# Supplementary Note: Sequence Changes in a Minibinder Against a Sciscionella 2'-5' RNA Ligase Family Protein

The target is a 2'-5' RNA ligase family protein from Sciscionella, possibly a single domain of it. The binder is a 93-residue minibinder. Nothing here was measured in a laboratory: the structures are computed, and each effect is called from a structure prediction model's own judgment of the interface.

Target sequence: MRLFSAVFPDETAARHLEHAVRGLPERVTQRPRWHITLCFHGEEEPGPMAERLRARLTGMPAPRLRLAGSGRFGAVYFAAVDEAEPGVLRELALACGAGWWFHPHLTLSRAVPGDPLAGYSGPWFTAPEAALVASEGGRYTVLRRFPLCAK

Starting design: MEKKIYPETVKAKDPETDEEITLVIKARRKGDELEFAMFAVDPNYGDMEFLFKDDKIIPKTKFDKYQKKLIKKNKKKIKKAIKKLKKELEKEQ

The two are predicted to dock like this:
């Protein structure tokens, strides 16, 4: 299975972003697909990966985040991620298997003209868990959830 | 902060669908070596860590069969981005 690990905006943050992009093409407003990637695992066996993530994520703090601003990976447009506690999200990504290349982002779509999220500032939220997600034919399925330590 | 991370993007073709995908390649200096990391945003091909020596992409661990196909399909474009990143990092010594 093609697997990744992620955290998600909460309901309030997701609705806030959905409103901000409401006039954009449907490919930009695919709210059920929205996530903040921690690590791209690639082709992996889900059972062993889930066990590895459980072991490495146990006891780690839940990050406080907001979606704020924008960025691009070439043609791919994303909402940028702001952290209340610097390094907490990065440490989660490292525990999942990411490294020095980690760049927090919430992908919206390819080929978005201009910068519709220029100056965007969403509400703060706590991400209370990480998830292991399967990617199959453009569909995302949460396979396992890993509680984080809320404060 | 002496260790700068340089991103490049590649307009690549998905070996499974032949559709355009975006690869992100990052490079950094670690001691006397240059390290590279590559990923595709969507679809997910996993993070690919490698070195570049003697005009070859050398995995730090192992590429899976899908990563190998992705690299083979787009080898020229990936190497061009790697060489650009290498040139930029060598100027930072």
């Amino acid at each position: 299975m093609r697997l990744f690990s992620a955290v998600f905006p909460d309901e309030t943050a997701a609705r806030h972003l959905e409103h901000a992009v409401r006039g954009l093409p449907e490919r930009v407003t695919q709210r059920p697909r929205w996530h903040i990637t921690l690590c791209f695992h690639g082709e992996e066996e889900p059972g062993p990966m889930a066990e590895r993530l459980r072991a490495r994520l146990t006891g780690m703090p839940a990050p406080r985040l907001r979606l704020a601003g924008s960025g691009r990976f070439g043609a791919v447009y994303f909402a940028a991620v702001d952290e209340a506690e610097p390094g907490v999200l990065r440490e989660l990504a490292l525990a999942c298997g990411a490294g020095w290349w980690f760049h927090p982002h919430l992908t919206l779509s390819r080929a978005v003209p201009g910068d519709p999220l220029a100056g965007y500032s969403g509400p703060w939220f706590t991400a209370p868990e990480a998830a292991l997600v399967a990617s199959e034919g453009g569909r995302y399925t949460v396979l396992r959830r890993f509680p984080l330590c809320a404060k | 902060m002496e260790k700068k991370i340089y991103p490049e993007t590649v307009k690549a073709k998905d070996p499974e669908t032949d559709e355009e995908i975006t690869l992100v390649i990052k490079a950094r200096r670690k001691g006397d070596e240059l390290e590279f990391a590559m990923f595709a945003v969507d679809p997910n091909y996993g993070d690919m860590e490698f070195l570049f020596k003697d005009d070859k992409i050398i995995p730090k661990t192992k590429f899976d069969k899908y990563q190998k196909k992705l690299i083979k399909k787009n080898k020229k474009k990936i190497k061009k981005a790697i060489k650009k990143l290498k040139k930029e990092l060598e100027k930072e010594q």

In its modelled pose, the starting design lays its β-strands and the loop after strand 3 across the target. Target residues Trp100 and Trp101 form an aromatic patch, met by the binder's Ile5, Lys26, Arg28, Ala37 and Glu49. Beside it, target Phe73 and Phe40 receive Phe39, with Thr9, Val24 and Val41 also on Phe73. Arginines ring this greasy centre: binder Glu16 pairs with target Arg2, Asp42 with Arg33, and Glu20 with Arg110, which also takes a hydrogen bond with Thr22. In the loop, Asn44 and Asp47 hydrogen-bond to the target, and Tyr45 lies against Arg2. Each design below is compared with the template, meaning the best design so far.

## 1. Aspartate 42 to glutamate

The entry for aspartate 42 to glutamate lists its predicted effect on binding as null, and the template stays unchanged. Residue 42 sits in the loop after strand 3, where Asp42 forms a salt bridge with target Arg33. Glu42 keeps that salt bridge and adds a hydrogen bond to target Tyr140. The likely reason for the small effect is that the negative charge facing Arg33 is preserved; the extra hydrogen bond brings no clear predicted gain.

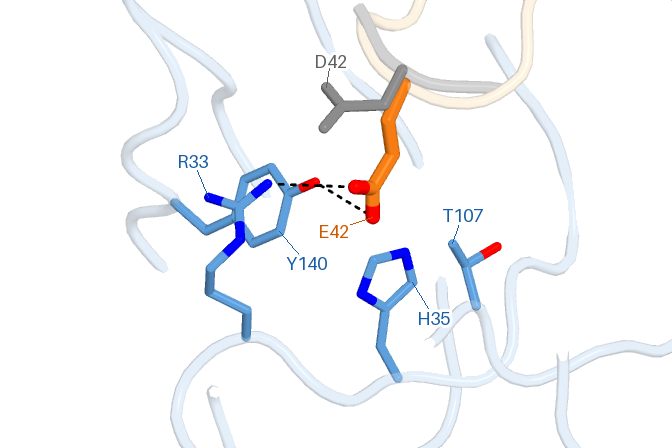
Close-up of aspartate 42 to glutamate, with the old side chain in gray, the new one in orange, and target residues Arg33, His35, Thr107 and Tyr140 in blue. Here and below, any dashes link polar atoms that lie close in one sampled model; only those that persist from model to model count as bonds in the text.

## 2. Arginine 28 to glutamate with tyrosine 45 to histidine

The verdict on arginine 28 to glutamate plus tyrosine 45 to histidine is reduced binding, a large predicted loss, so neither mutation is kept. Residue 28, on strand 2, rests on target Trp100 both as arginine and as glutamate. Loop residue Tyr45 packs against target Arg2, whereas His45 makes only slight contact there and with Ser135. The modelled pose shifts, costing Thr9 its contact with Phe73, Thr22 its hydrogen bond to Arg110, and Phe39 its packing on Phe40. The smaller ring at 45 may cover Arg2 less well, but the two mutations cannot be separated.

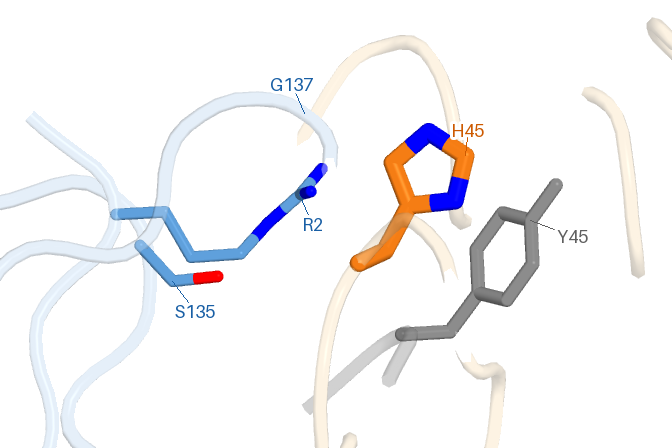
Close-up of tyrosine 45 to histidine, with the old binder laid onto the new pose and target residues Arg2, Ser135 and Gly137 shown.

## 3. Isoleucine 21 to aspartate with glutamate 49 to tryptophan

If the binder is given isoleucine 21 to aspartate and glutamate 49 to tryptophan together, it will likely bind the target worse, and the template is retained. On strand 2, Ile21 has only marginal contact with target Arg110, while Asp21 forms a salt bridge with it. On strand 4, Glu49 touches Trp101, while Trp49 spreads over both Trp100 and Trp101. These look like gains, yet Glu20 loses Arg110, and Asp42 leaves Arg33 to pair with Arg110 instead. One inference is that the new acid rearranges the existing charge pairs rather than simply adding one. Which mutation does the harm is unresolved.

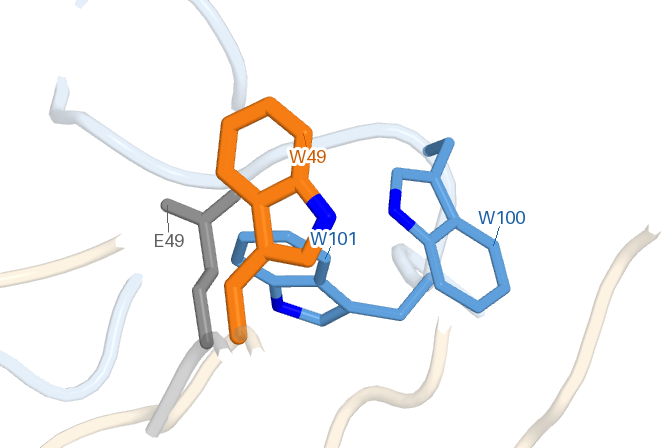
Close-up of glutamate 49 to tryptophan beside target residues Trp100 and Trp101.

## 4. Phenylalanine 39 to tryptophan

Predicted binding affinity following phenylalanine 39 to tryptophan turns out lower, and the template keeps its phenylalanine. Phe39 lies on strand 3 and touches target Phe40, Phe73 and Trp101 at once. Trp39 still reaches Phe40 and Trp101 but no longer packs on Phe73. Elsewhere, Glu20 stops packing on Arg110 and Asp42 loses its salt bridge with Arg33. Tryptophan is aromatic too, so its greater bulk is the likelier problem in a site already filled by phenylalanine.

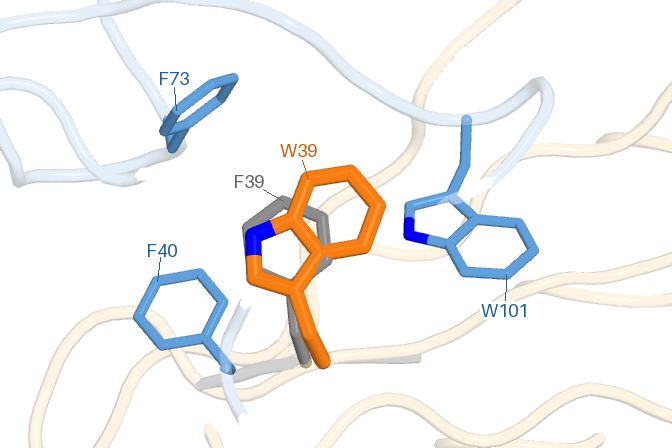
Close-up of phenylalanine 39 to tryptophan among target residues Phe40, Phe73 and Trp101.

## 5. Tyrosine 45 to leucine

The entry for tyrosine 45 to leucine lists its predicted effect on binding as unfavorable, and the mutation is dropped. In the template, the Tyr45 ring packs against target Arg2. Leu45 only grazes Arg2 and Gly42. Contacts farther off go too: Glu20 on Arg110, Phe39 on Phe73, and Tyr66 on Glu43. Leucine is greasy but lacks a flat aromatic ring to lay against the arginine, which plausibly explains the weaker hold at this edge.

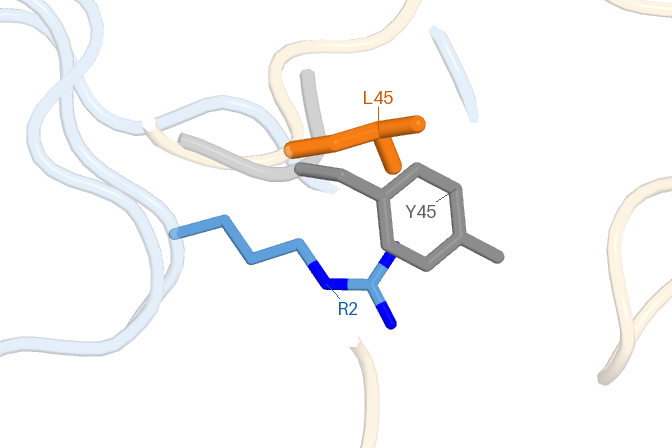
Close-up of tyrosine 45 to leucine next to target residue Arg2.

## 6. Tyrosine 66 to lysine

The verdict on tyrosine 66 to lysine is unchanged binding, as predicted, and the template stays as it is. Residue 66 belongs to helix 1, at the margin of the interface, where Tyr66 packs on target Glu43. Lys66 keeps that contact and adds a salt bridge with Glu43, but its positive charge also comes close to target Arg2. Attraction to one neighbour may be offset by repulsion from the other.

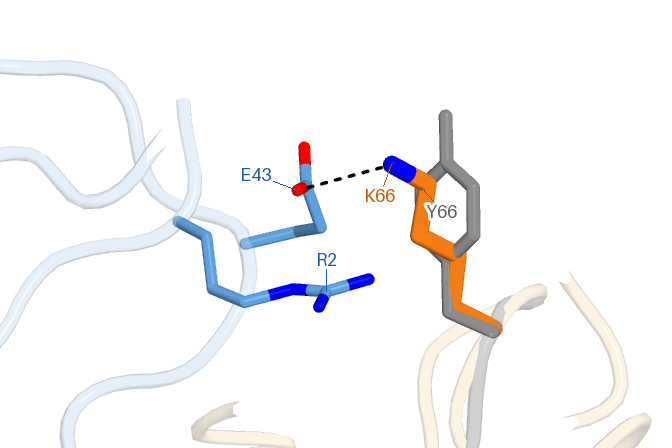
Close-up of tyrosine 66 to lysine near target residues Arg2 and Glu43.

## 7. Arginine 28 to threonine with phenylalanine 36 to tyrosine

If the binder is given arginine 28 to threonine and phenylalanine 36 to tyrosine, it will likely bind the target much worse, and both are set aside. Thr28 still packs on target Trp100, as Arg28 does, and residue 36 on strand 3 only brushes Trp100 in either form. The pose nevertheless shifts: Glu20 and Thr22 lose contacts with Arg110, and Phe39 comes off Phe40, while Asp47 gains a hydrogen bond to His105. Threonine is much shorter than arginine and uncharged, which may weaken the hold on this edge of the tryptophan patch, though the pairing leaves the cause open.

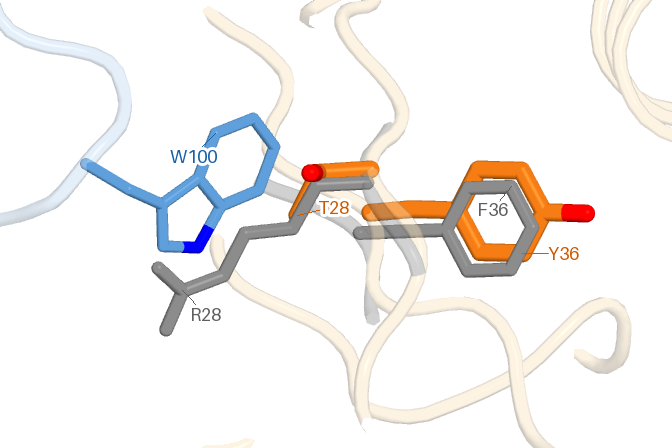
Close-up of arginine 28 to threonine and phenylalanine 36 to tyrosine, with target residue Trp100.

## 8. Aspartate 64 to asparagine

Predicted binding affinity following aspartate 64 to asparagine turns out far lower, and the template is not altered. Residue 64 is in a loop and has only marginal contact with target Glu43, before and after. The changes appear elsewhere: Glu20 loses its packing and salt bridge with Arg110, and Phe39 loses Phe40, while the backbones of Val41 and Asp42 gain hydrogen bonds to Arg110. The local contacts do not explain so large a drop. Removing a negative charge near Glu43 would, if anything, be expected to ease repulsion.

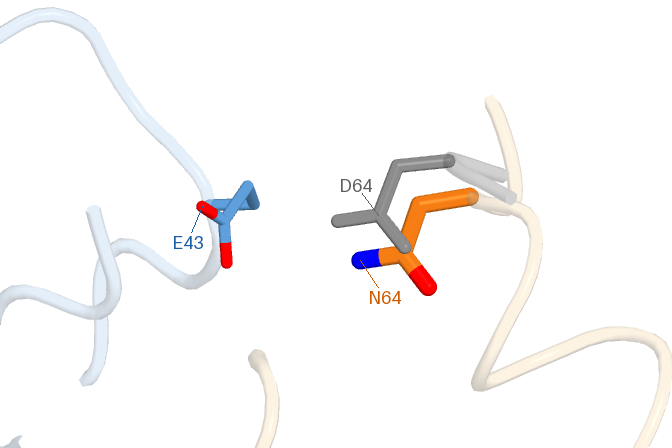
Close-up of aspartate 64 to asparagine near target residue Glu43.

## 9. Valine 24 to glutamine with phenylalanine 39 to tyrosine

The entry for valine 24 to glutamine with phenylalanine 39 to tyrosine lists its predicted effect on binding as strongly unfavorable, and neither is carried forward. Strand 2 residue 24 packs on target Phe73 as valine and still does as glutamine. Tyr39 keeps Phe40 and Trp101 but loses Phe73. Also missing are the Asp42 salt bridge with Arg33 and the Asn44 hydrogen bond to the backbone of Leu3. Both mutations bring polar groups to a greasy, aromatic area, a plausible cost, but their shares cannot be divided.

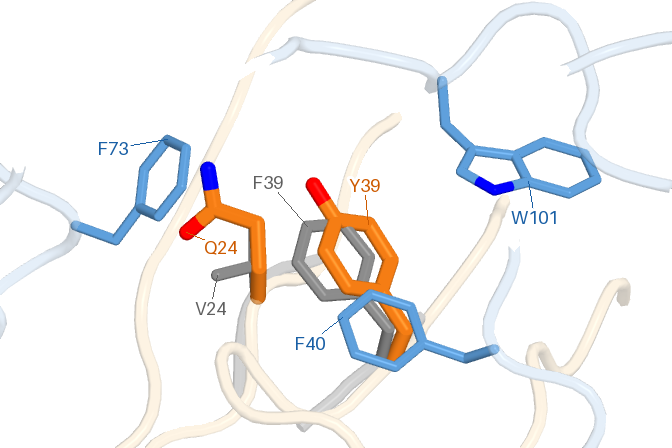
Close-up of phenylalanine 39 to tyrosine and valine 24 to glutamine, with target residues Phe40, Phe73 and Trp101.

## 10. Glutamate 16 to aspartate with alanine 37 to leucine

The verdict on glutamate 16 to aspartate plus alanine 37 to leucine is sharply reduced binding, again a prediction, and the template stands. Loop residue Glu16 has a salt bridge with target Arg2; the shorter Asp16 has no steady contact. On strand 3, small Ala37 sits against both Trp100 and Trp101, while Leu37 packs on Gly99 and Trp100 only. Lys26 loses its hydrogen bond to the backbone of Trp101, and Asp47 its backbone pairing with Phe40. Lost reach at 16 and added bulk at 37 are both reasonable suspects.

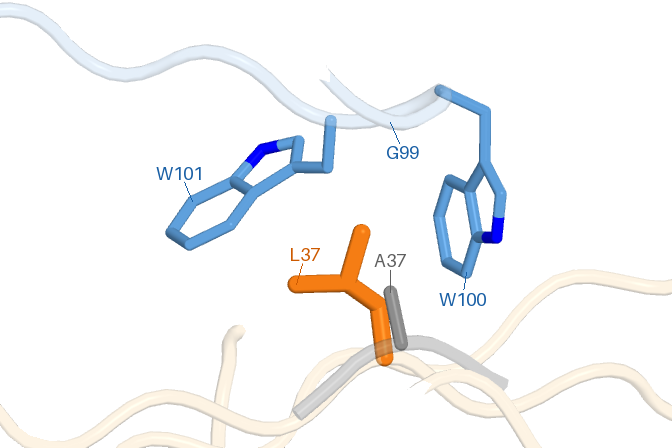
Close-up of alanine 37 to leucine, with target residues Gly99, Trp100 and Trp101.

## 11. Lysine 11 to glutamate with asparagine 44 to aspartate

If the binder is given lysine 11 to glutamate and asparagine 44 to aspartate, it will likely bind the target better, and both mutations enter the template. Lys11, on strand 1, has no steady contact. Glu11 forms a salt bridge with target Arg110, packs on Ala75 and hydrogen-bonds to its backbone. In the loop, Asn44 packs on Phe40 and hydrogen-bonds to the backbone of Leu3; Asp44 keeps Phe40 but bonds to the backbone of Gly42 instead. Swapping a positive charge for a negative one near Arg110 is a sensible explanation, though the contribution of residue 44 is not isolated.

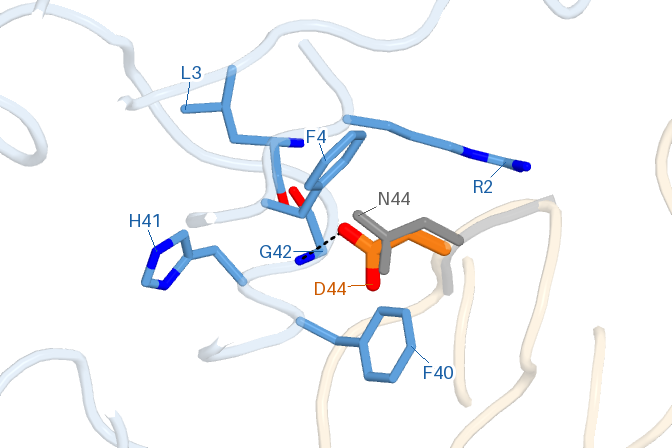
Close-up of asparagine 44 to aspartate, with target residues Arg2, Leu3, Phe4, Phe40, His41 and Gly42.

## 12. Proline 7 to methionine

Predicted binding affinity following proline 7 to methionine turns out higher, and Met7 joins Glu11 and Asp44 in the template. Pro7, near the start of strand 1, has no steady contact with the target. Met7 packs on target Phe73, and Lys26 gains packing and a hydrogen bond with His103. Because this mutation stands alone, the predicted gain belongs to it. A longer, greasy side chain that can reach an aromatic ring is the probable reason.

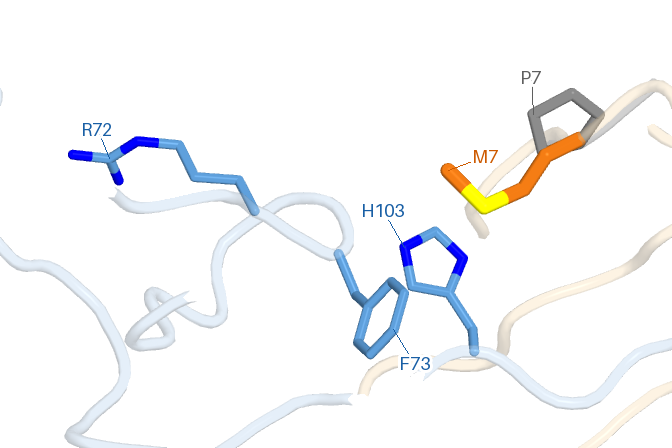
Close-up of proline 7 to methionine, with target residues Arg72, Phe73 and His103.

## 13. Glutamate 11 to aspartate with lysine 26 to glutamate

The entry for glutamate 11 to aspartate with lysine 26 to glutamate lists its predicted effect on binding as strongly unfavorable, so Glu11 and Lys26 remain. Asp11 hardly reaches target Arg110 and loses Ala75 altogether. On strand 2, Glu26 still packs on Trp100 and Trp101 and hydrogen-bonds to His103, but it gives up the bond to the backbone of Trp101. The pose shifts, and Ile5 loses Trp100 while Phe39 loses Phe73. The acid at 11 may simply be too short; the effect of reversing the charge at 26 cannot be told apart from it.

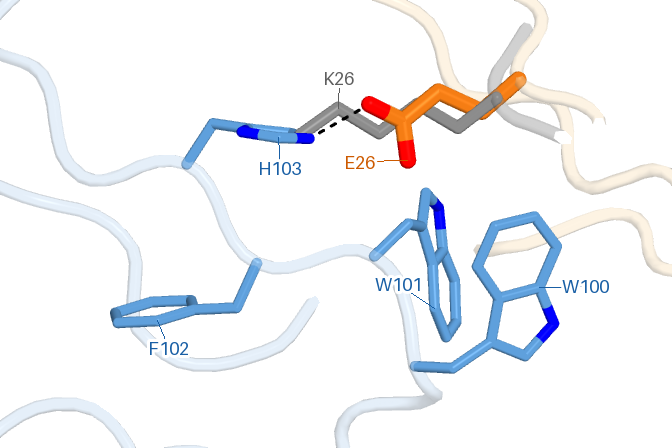
Close-up of lysine 26 to glutamate, with target residues Trp100, Trp101, Phe102 and His103.

## 14. Glutamate 49 to aspartate

The verdict on glutamate 49 to aspartate is unchanged binding, by prediction, and the template keeps glutamate. On strand 4, Glu49 packs on target Trp101, and Asp49 does the same, while Glu35 gains contact with Trp100. The two acids share a charge and differ little in size, which fits the small effect.

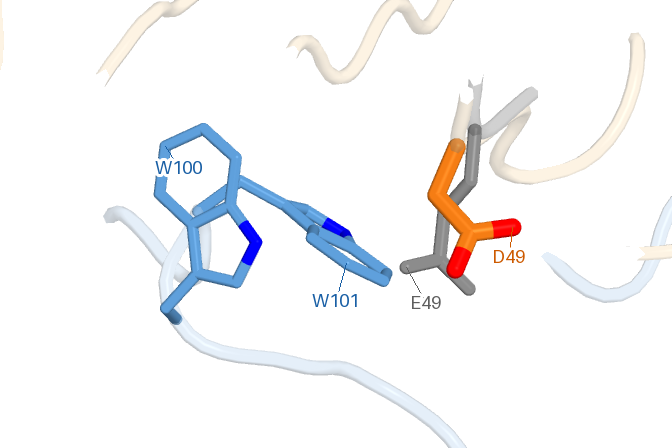
Close-up of glutamate 49 to aspartate beside target residues Trp100 and Trp101.

## 15. Tyrosine 66 to lysine, on the current template

If the binder is given tyrosine 66 to lysine in this newer background, it will likely bind the target no differently, and Tyr66 stays. As before, Lys66 packs on target Glu43 and forms a salt bridge with it while sitting near the like-charged Arg2. Asp44 gains packing on Arg2, but Tyr45 loses its hydrogen bond to that residue. Opposing charge effects again offer a modest explanation.

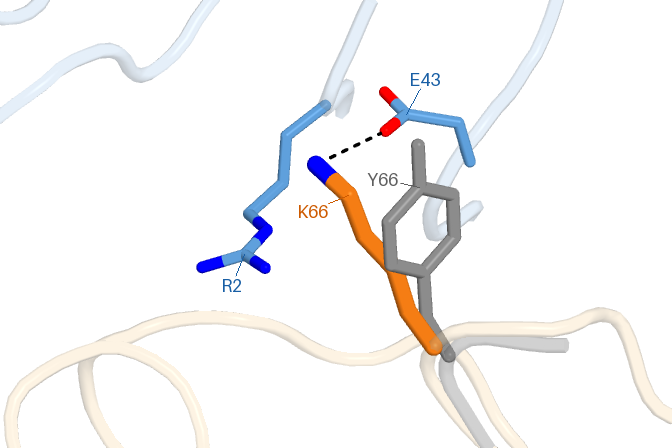
Close-up of tyrosine 66 to lysine on the current template, with target residues Arg2 and Glu43.

## The final design

The best design by prediction carries proline 7 to methionine, lysine 11 to glutamate and asparagine 44 to aspartate. It ranks better than the starting design, and its modelled interface is confident. Whether it binds in reality is unknown.

Final design: MEKKIYMETVEAKDPETDEEITLVIKARRKGDELEFAMFAVDPDYGDMEFLFKDDKIIPKTKFDKYQKKLIKKNKKKIKKAIKKLKKELEKEQ

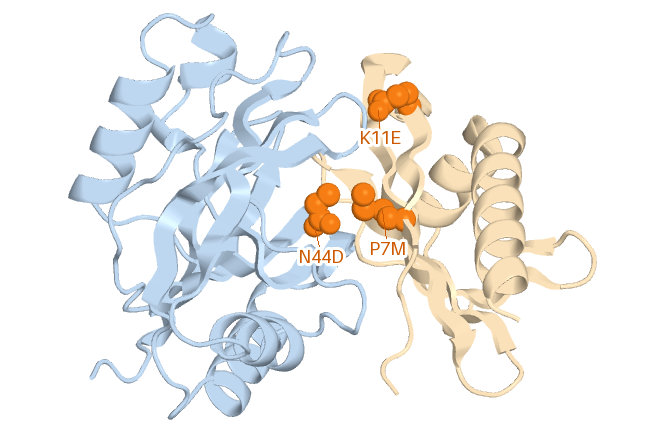
The whole final complex, with the target in pale blue, the binder in pale orange, and the side chains that differ from the starting design as orange spheres.

## What this target wants from a binder

The predictions favor a greasy centre framed by acids. Phenylalanine suits position 39, between target Phe40, Phe73 and Trp101: tryptophan alone is predicted to be worse, and tyrosine fails in company with another mutation. Methionine at 7 adds useful cover on Phe73. Against Trp100 and Trp101, small Ala37 and the long, positive Lys26 and Arg28 are the safer choices, although every replacement tried at these three positions came with a second mutation.

Around that centre, target Arg2, Arg33 and Arg110 call for acids of suitable reach. Glutamate at 11 looks well matched to Arg110, and glutamate at 16 to Arg2; aspartate loses the salt bridge at both, though never tested alone. At 42, either acid serves. Tyrosine at 45 is preferred beside Arg2, since leucine alone is predicted to weaken binding. Positions 49 (glutamate or aspartate) and 66 (tyrosine or lysine) tolerate those exchanges.

What the predictions advise against is extra bulk at 39, shortened acids at 11 and 16, and the loss of Asp64, whose importance the contacts leave unexplained.